Interviewer: The target is a DUF892 family protein from Streptomyces.

Its sequence is: MADSHPDPGRALTVYLNDHLAGATAGVALARRLARHRPASGTAGELAALAAEVRDDRARLRALMRELGVPSRRSLALGAALAERLGRLKPNGRLLRTAEARDVVELEAMLLGVQGKAALWRALAVLPRIAATGRAAEVRMLLTRAERQTHLLERLRTEATRRTLSTPEPTR

The starting binder is: VSFFDFDDDDFAFFLEEHREEFARRFARAIDSDDDDATTEEDDDLFARAFTLFFYHFHGRASS

The predicted pose of the binder on its target:
């Protein structure tokens, strides 16, 4: 059995590497969320989320290896991200205030999970994925991302009530 | 650790001044098979960058 797989193509390589970069940052954000939330009720859920997001990234890397897609251009991707973010000064305000940080971080995580769900949907229609025998795994990962979305939507709603709807009552 | 105390303008300035260092740290994280390879400082750095990216490029329509 020789490695007769042709080049995976530039488009697939770029697409998967962009998602791998996003997944890597997503792990970092999930870990930050787990460290910086109150202990009551939600700490276990955020720890479980962080563990799942780490596992999701590991499975993406395994799929990339099986498809013959190298994790290349990581330095260029990091440099491009830093360059783009470092130039975000046109409106003079880059993020909301620190008081809304809890909401904004949960929103970013939610958007990242939604992008991951889009990745799994894209992989699900590729004949190469069916040929790997991993179609069921991709469907499981999509279902997991949908559950992660629902969790994050609930947590964001709770953070909104705590942060944005109570202007300064007695607490 | 101290980087989570940056306001958004200071963080953007840090990224502009330290592009190569950020790129090297992030690339190491991307290429790592070890899920525990990043420090809390790296996690905070990447989390801030990720949040800034999605906030600005997804919510950029400042209508």
């Amino acid at each position: 059995m020789a490695d007769s797989h042709p080049d995976p193509g530039r488009a697939l390589t770029v697409y998967l590497n962009d998602h791998l970069a996003g997944a890597t940052a997503g792990v970092a954000l999930a870990r930050r969320l787990a460290r910086h939330r109150p202990a009551s009720g939600t700490a276990g859920e955020l720890a479980a989320l962080a563990a799942e997001v780490r596992d999701d990234r590991a499975r993406l890397r395994a799929l990339m290896r099986e498809l013959g897609v190298p994790s290349r251009r990581s330095l260029a991707l990091g440099a491009a991200l830093a360059e783009r973010l470092g130039r975000l000064k046109p409106n003079g305000r880059l993020l909301r205030t620190a008081e809304a940080r809890d909401v904004v971080e949960l929103e970013a995580m939610l958007l990242g999970v939604q992008g991951k769900a889009a990745l799994w949907r894209a992989l699900a229609v590729l004949p190469r994925i069916a040929a790997t025998g991993r179609a069921a795994e991709v469907r499981m990962l999509l279902t997991r991302a949908e559950r992660q979305t629902h969790l994050l939507e609930r947590l964001r709603t709770e953070a909104t009530r705590r942060t944005l709807s109570t202007p300064e009552p007695t607490r | 650790v101290s980087f989570f105390d940056f306001d958004d303008d200071d963080f953007a300035f840090f990224l502009e001044e330290h592009r190569e260092e950020f790129a090297r740290r992030f690339a190491r994280a991307i290429d790592s098979d070890d899920d525990d390879a990043t420090t809390e400082e790296d996690d905070d750095l990447f989390a801030r960058a990720f949040t800034l990216f999605f906030y600005h490029f997804h919510g950029r329509a400042s209508s």

Designer: All structures and outcomes here are computed predictions about the interface, not measurements.

Interviewer: Is predicted binding gained or reduced with the binder swaps D8I, F26N, A27F and F53M?

Designer: Greatly reduced. In our reference, the starting binder, Phe26 on the first helix lies against target Ala21, Thr24, Ala25, Gly78 and Leu81. Polar asparagine probably suits that largely nonpolar patch poorly, but the variant has no reliable placement to confirm it.

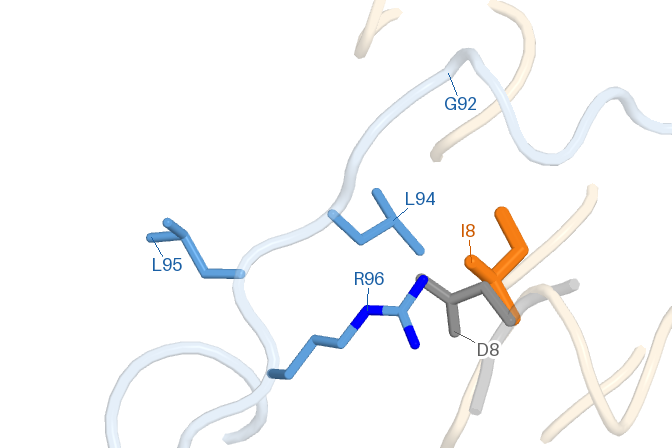
D8I is shown with target Gly92, Leu94, Leu95 and Arg96, with the old side chain gray, the new one orange and target residues blue. Throughout, dashed lines are the polar contacts of just the one model drawn; the text goes by what most predictions agree on, which may be fewer bonds.

Interviewer: If we make D31N, T38V, D43N and F54N, do we lose affinity?

Designer: No, we are predicted to gain it. On the binder's second helix, Asn43 trades salt bridges to target Arg31 and Arg35 for hydrogen bonds to Arg31 and the Ala28 backbone. Binder Asn54 loses phenylalanine's contact with target Gly112 but bonds to the Ala108 backbone. Binder Asn31 picks up target Ser71, while loop residue Val38 gives up threonine's bond to target Arg31. Amides can donate hydrogen bonds to backbone oxygens, which may help, though no swap is isolated. This variant becomes the reference.

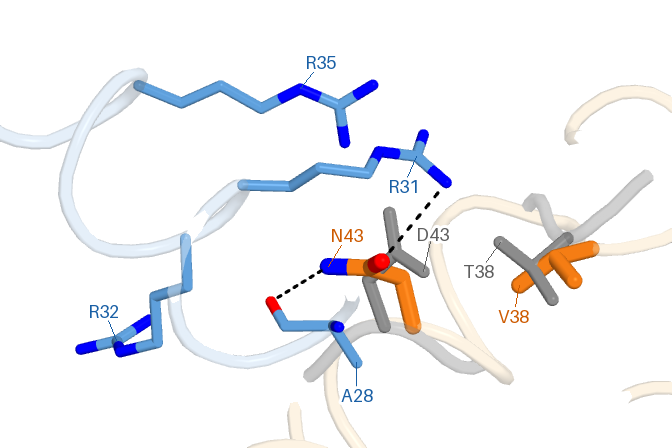
D43N and T38V are shown with target Ala28, Arg31, Arg32 and Arg35.

Interviewer: What's the binding verdict on D7Y, R19D, A23Y and N43Q?

Designer: Unfavorable: much weaker predicted binding, with the binder shifted. On its first helix, Asp19 loses arginine's contacts with target Ala82 and Glu83. Binder Ala23 fits against target Leu75, Gly78 and Ala79, whereas tyrosine only grazes Gly78, suggesting it is too bulky. Binder Gln43 also loses the bond to target Ala28.

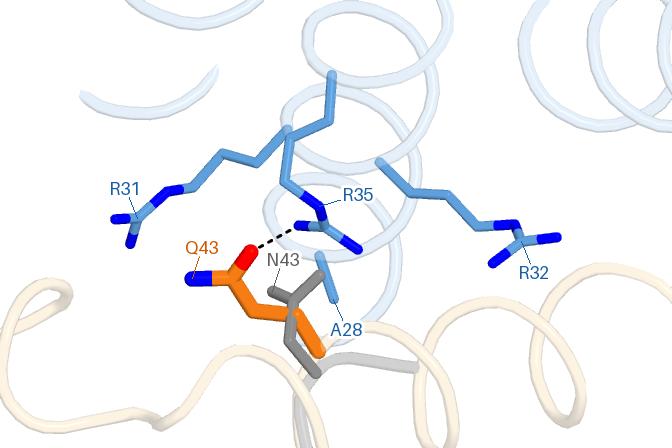
N43Q is shown with target Ala28, Arg31, Arg32 and Arg35.

Interviewer: Are E16T, A27H, A47L and H58F harmful or helpful to the complex?

Designer: Very harmful in the prediction, which finds no dependable bound arrangement. In the reference, binder Ala27 sits against target Ser74 and Leu75, and binder Ala47 against target Ala28, Leu29 and Arg32. Larger side chains may hold these helices apart.

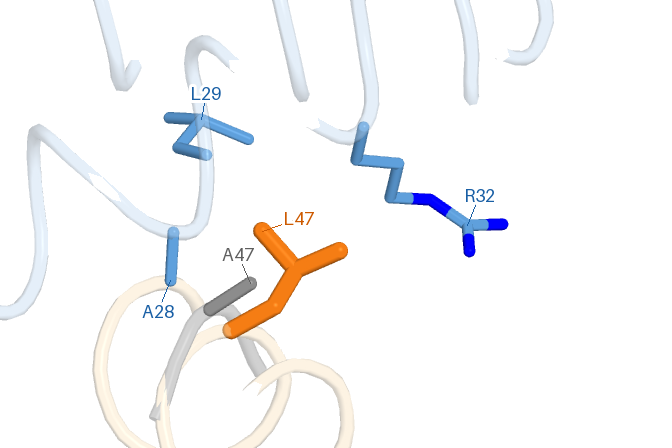
A47L is shown with target Ala28, Leu29 and Arg32.

Interviewer: Would D8T, L15E, F22A and D33V be a step backward for this binder?

Designer: Yes, modelled binding worsens sharply. Binder Phe22 covers target Gly78, Leu81 and Ala82, while alanine hardly reaches Ala82. The other swaps lose contacts with target Leu85, Pro90 and Leu94, and the salt bridge to Arg61. Stripping nonpolar surface from the first helix is a likely part of the cost.

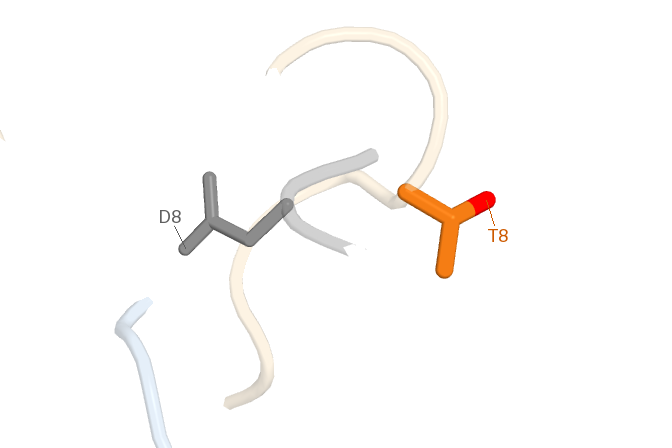
D8T is shown with the old binder laid onto the new pose and no target residue near enough to draw.

Interviewer: Is binding gained or reduced with D8V, D33E, D35V and H58L?

Designer: Neither; it's predicted to be about the same. In the binder's central loop, Glu33 adds a salt bridge to target Arg65, and Val35 adds contacts with target Val27 and Arg57. However, binder Val8 loses a backbone hydrogen bond with target Leu94, and binder Leu58 only brushes target Leu111. These changes may cancel, and the reference stays.

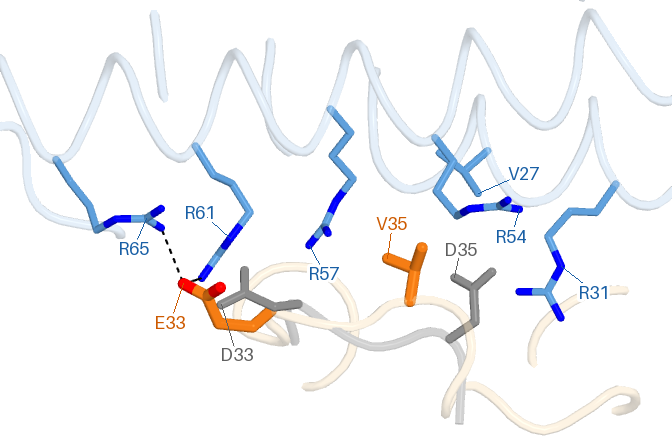
D35V and D33E are shown with target Val27, Arg31, Arg54, Arg57, Arg61 and Arg65.

Interviewer: If we make F4A, L15T, A23P and A49S, do we lose affinity?

Designer: Yes, predicted affinity falls, and the binder moves. Its smaller Ala4 and Thr15 let go of target Arg32 and Leu85, respectively. Binder Pro23 still meets target Gly78 and Ala79, but proline lacks a backbone hydrogen-bond donor and may distort the first helix.

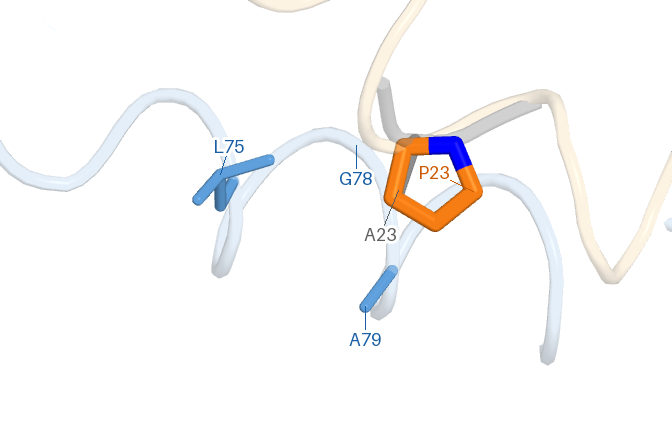
A23P is shown with target Leu75, Gly78 and Ala79.

Interviewer: What's the verdict on F4V, E16R, F26L and N54Y?

Designer: Unfavorable: weaker computed binding. Binder Leu26 merely skims the patch that phenylalanine fills, so being nonpolar may not be enough there. Binder Tyr54 reaches target Gly112 but forfeits the bond to the Ala108 backbone. Contact with target Gly86 grows through binder Arg16, without rescuing the variant.

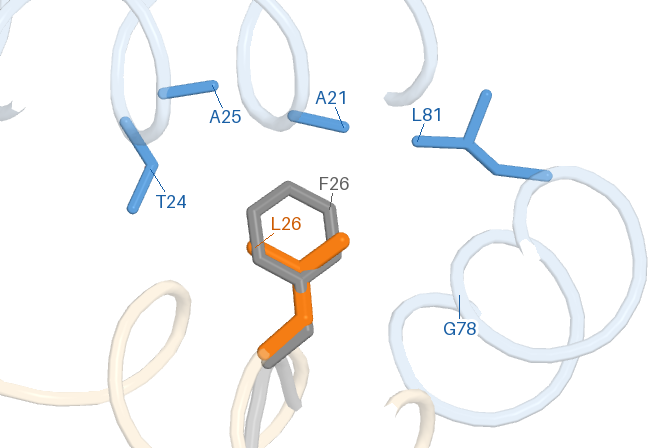
F26L is shown with target Ala21, Thr24, Ala25, Gly78 and Leu81.

Interviewer: Do D8Y, V38D, F50V and F53M harm or help the complex?

Designer: They are predicted to harm it. Phe50, on the binder's second helix, spreads across target Gly22, Ala25, Gly26, Leu29 and Gly112; valine keeps only Ala25 and Leu29. Glycines leave room that a broad ring probably fills better. Binder Met53 retains its predecessor's contacts with target Leu81 and Leu85, making it a less obvious suspect.

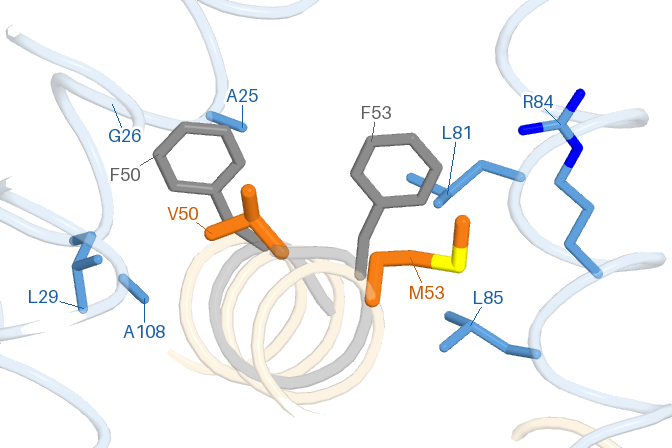
F50V and F53M are shown with target Ala25, Gly26, Leu29, Leu81, Arg84 and Leu85.

Interviewer: Would D9A, S32E, Y55R and H56Y be a step backward?

Designer: No, a predicted step forward. On the second helix, binder Tyr56 keeps histidine's contact with target Leu88 and extends to Pro90, and aromatic rings often sit well against proline. Binder Glu32 preserves a backbone bond to target Arg57, and binder Asp44 regains a salt bridge with target Arg32. These may outweigh binder Arg55's looser contact with target Leu94 and Val104, but the credit can't be divided. All four swaps enter the reference.

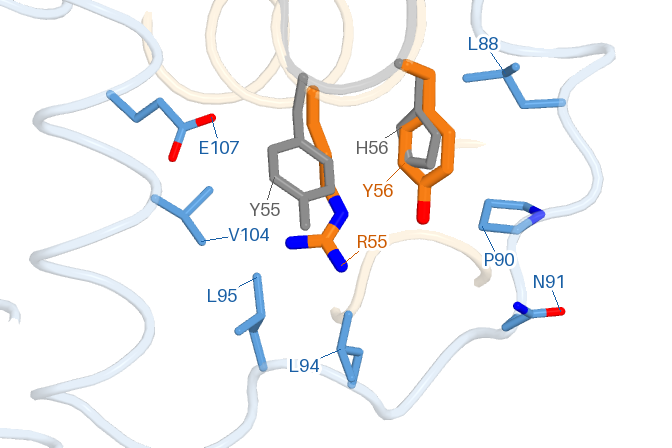
Y55R and H56Y are shown with target Leu88, Pro90, Leu94 and Val104.

Interviewer: Is binding gained or reduced with N43K, L52I, F53L and H58Y?

Designer: Severely reduced in the prediction, leaving no trustworthy pose. Lysine replaces the binder amide bonded to target Ala28 and would bring positive charge beside target Arg31. Reshaping binder Leu52 and Phe53 could also disturb their fit along target Leu81, Leu85 and Leu88.

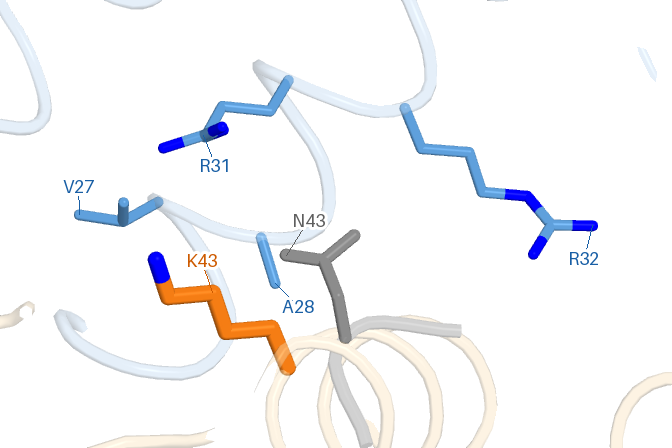
N43K is shown with target Val27, Ala28, Arg31 and Arg32.

Interviewer: If we make F26D, F50L, N54A and A61V, do we lose affinity?

Designer: Yes, expected affinity falls steeply, and the binder's position becomes uncertain. Its rings at 26 and 50, both touching target Ala25, disappear together with the amide bonded to target Ala108. Burying a charged aspartate at 26 would probably add to the penalty.

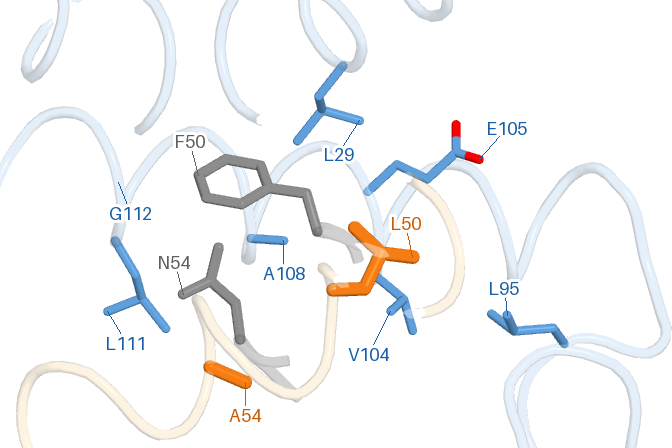
F50L and N54A are shown with target Leu29, Ala108, Leu111 and Gly112.

Interviewer: What's the binding verdict on F4A, I30V, N43R and L52V?

Designer: Unfavorable: far weaker modelled binding. Binder Arg43 sits near target Arg31, where like charges may repel, and loses the bond to Ala28. The shorter binder Val30 and Val52 no longer reach target Ala21 and Leu88, respectively. Even the binder's unchanged Phe26 loses most of its contacts.

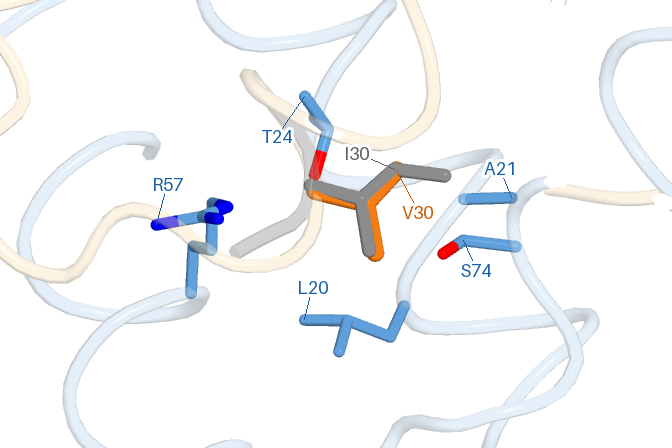
I30V is shown with target Leu20, Ala21, Thr24, Arg57 and Ser74.

Interviewer: Are F26Y, N43T, Y56F and R60L harmful or helpful?

Designer: Harmful, by the prediction. Binder Tyr26 bonds to the backbone of target Ala21 but leaves Thr24 and Ala25. Binder Thr43 bonds to target Arg31 instead of Ala28, and binder Phe56 misses target Pro90. Even similar side chains seem to alter the fit.

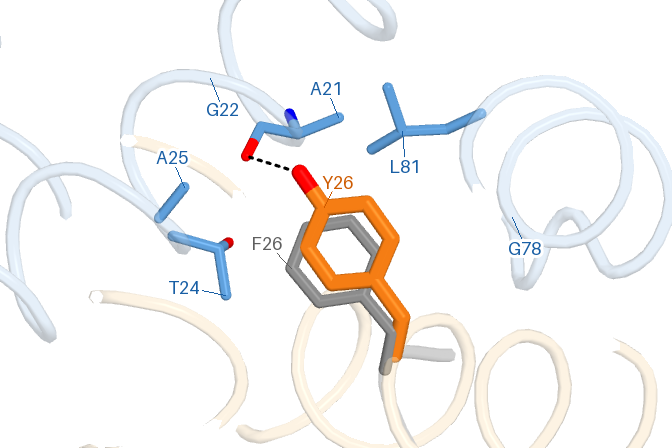
F26Y is shown with target Ala21, Thr24, Ala25, Gly78 and Leu81.

Interviewer: Would F22Q, Y56I, H58V and A61Q set this binder back?

Designer: Yes, predicted binding worsens greatly, and no convincing complex emerges. The binder loses its Phe22 ring over target Gly78, Leu81 and Ala82, and its Tyr56 ring over target Leu88 and Pro90. As with alanine at 22, lost nonpolar coverage is a plausible cause.

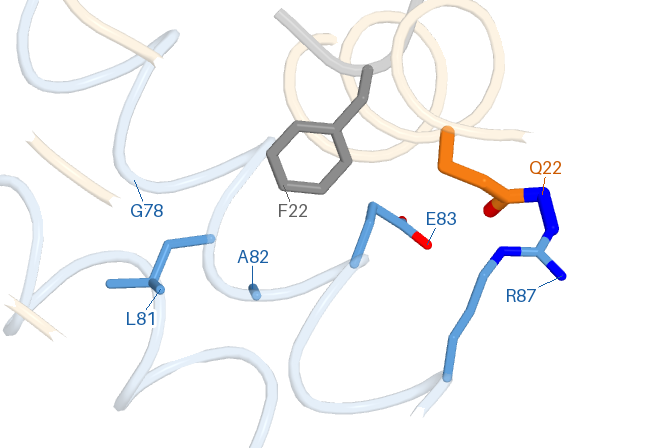
F22Q is shown with target Gly78, Leu81 and Ala82.

Interviewer: Is binding gained or reduced with A12H, F26A, I30D and D33L?

Designer: Heavily reduced, as computed, with no credible placement. In the reference, binder Ile30 nestles against target Leu20, Ala21, Thr24 and Ser74. Adding charge there while removing the binder's neighboring Phe26 ring probably undermines that whole patch. Leucine at binder 33 also cannot form the salt bridge to target Arg61.

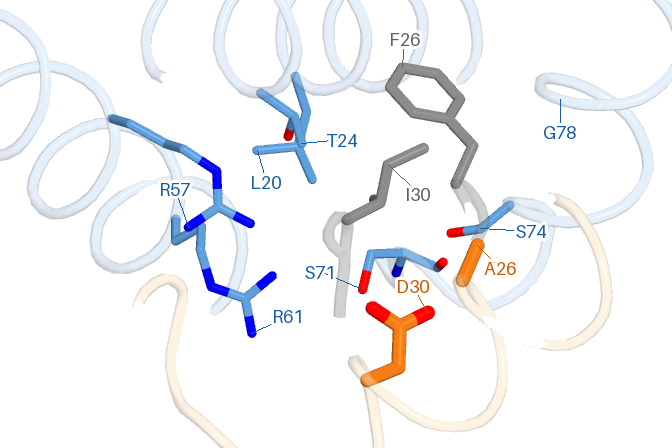
I30D and F26A are shown with target Leu20, Thr24, Arg57, Arg61, Ser74 and Gly78, with the variant laid onto the earlier design's pose.

Interviewer: If we make R24W, N31V, A47L and R60K, do we lose affinity?

Designer: Yes, a large loss is predicted, and the bound arrangement is unresolved. Valine cannot reproduce binder Asn31's side-chain bond to target Ser71. Leucine at binder 47 again accompanies a severe drop, which fits crowding against target Ala28, Leu29 and Arg32, although both variants carry other swaps.

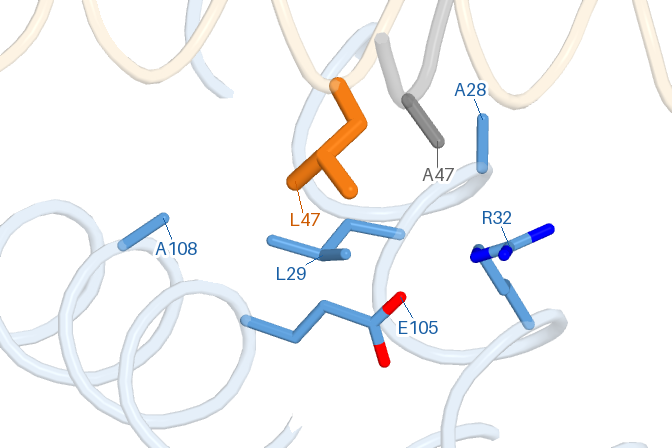
A47L is shown with target Ala28, Leu29, Arg32, Glu105 and Ala108.

Interviewer: What's the verdict on S2R, L15F, D44E and F53Y?

Designer: Unfavorable: weaker predicted binding. Binder Phe15 keeps target Leu85 and adds Ala82, and binder Glu44 retains the salt bridge to target Arg32. Yet binder Leu52, Tyr53 and Phe57 all come away from target Leu85. The added bulk may disrupt how both binder helices share that leucine.

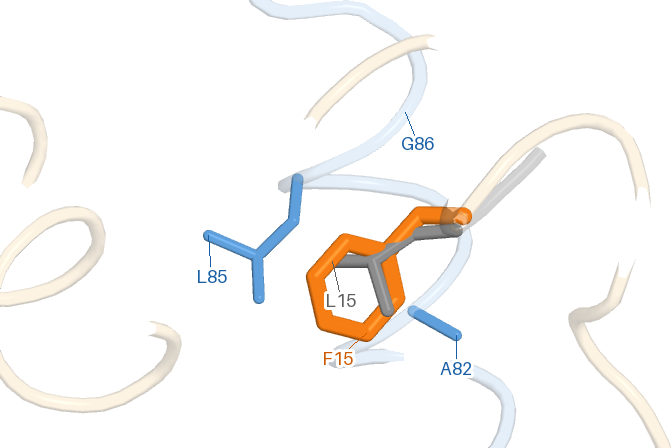
L15F is shown with target Ala82, Leu85 and Gly86.

Interviewer: Which design comes out best overall?

Designer: The reference carrying D31N, T38V, D43N and F54N together with D9A, S32E, Y55R and H56Y. It is predicted to bind better than the start, and its interface is modelled with confidence.

Its sequence is: VSFFDFDDADFAFFLEEHREEFARRFARAINEDDDDAVTEEDNDLFARAFTLFNRYFHGRASS

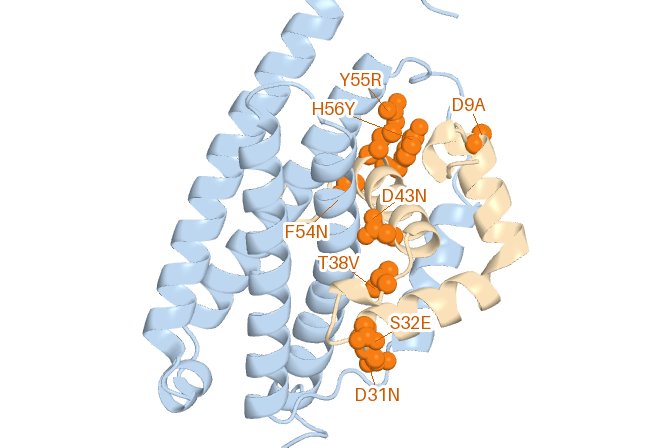
The whole final complex shows the target in pale blue, the binder in pale orange and side chains that differ from the start as orange spheres.

Interviewer: What does this target want from a binder?

Designer: The predictions favor a closely fitted nonpolar core, though grouped swaps make each preference an inference. Binder Phe22, Phe26 and Phe50 supply broad rings over target helices rich in glycine and alanine, with binder Ile30 alongside. Binder Leu15, Leu52 and Phe53 gather around target Leu85, and tyrosine at binder 56 reaches target Leu88 and Pro90. Small alanines appear to suit binder positions 23, 27 and 47.

Around that core, they favor asparagines at binder 43 and 54 for bonding to the target backbone, and acidic side chains at binder 33 and 44 facing target Arg61 and Arg32. They argue against shrinking the core rings or making them polar, enlarging those alanines, and placing positive charge at binder 43 beside target Arg31.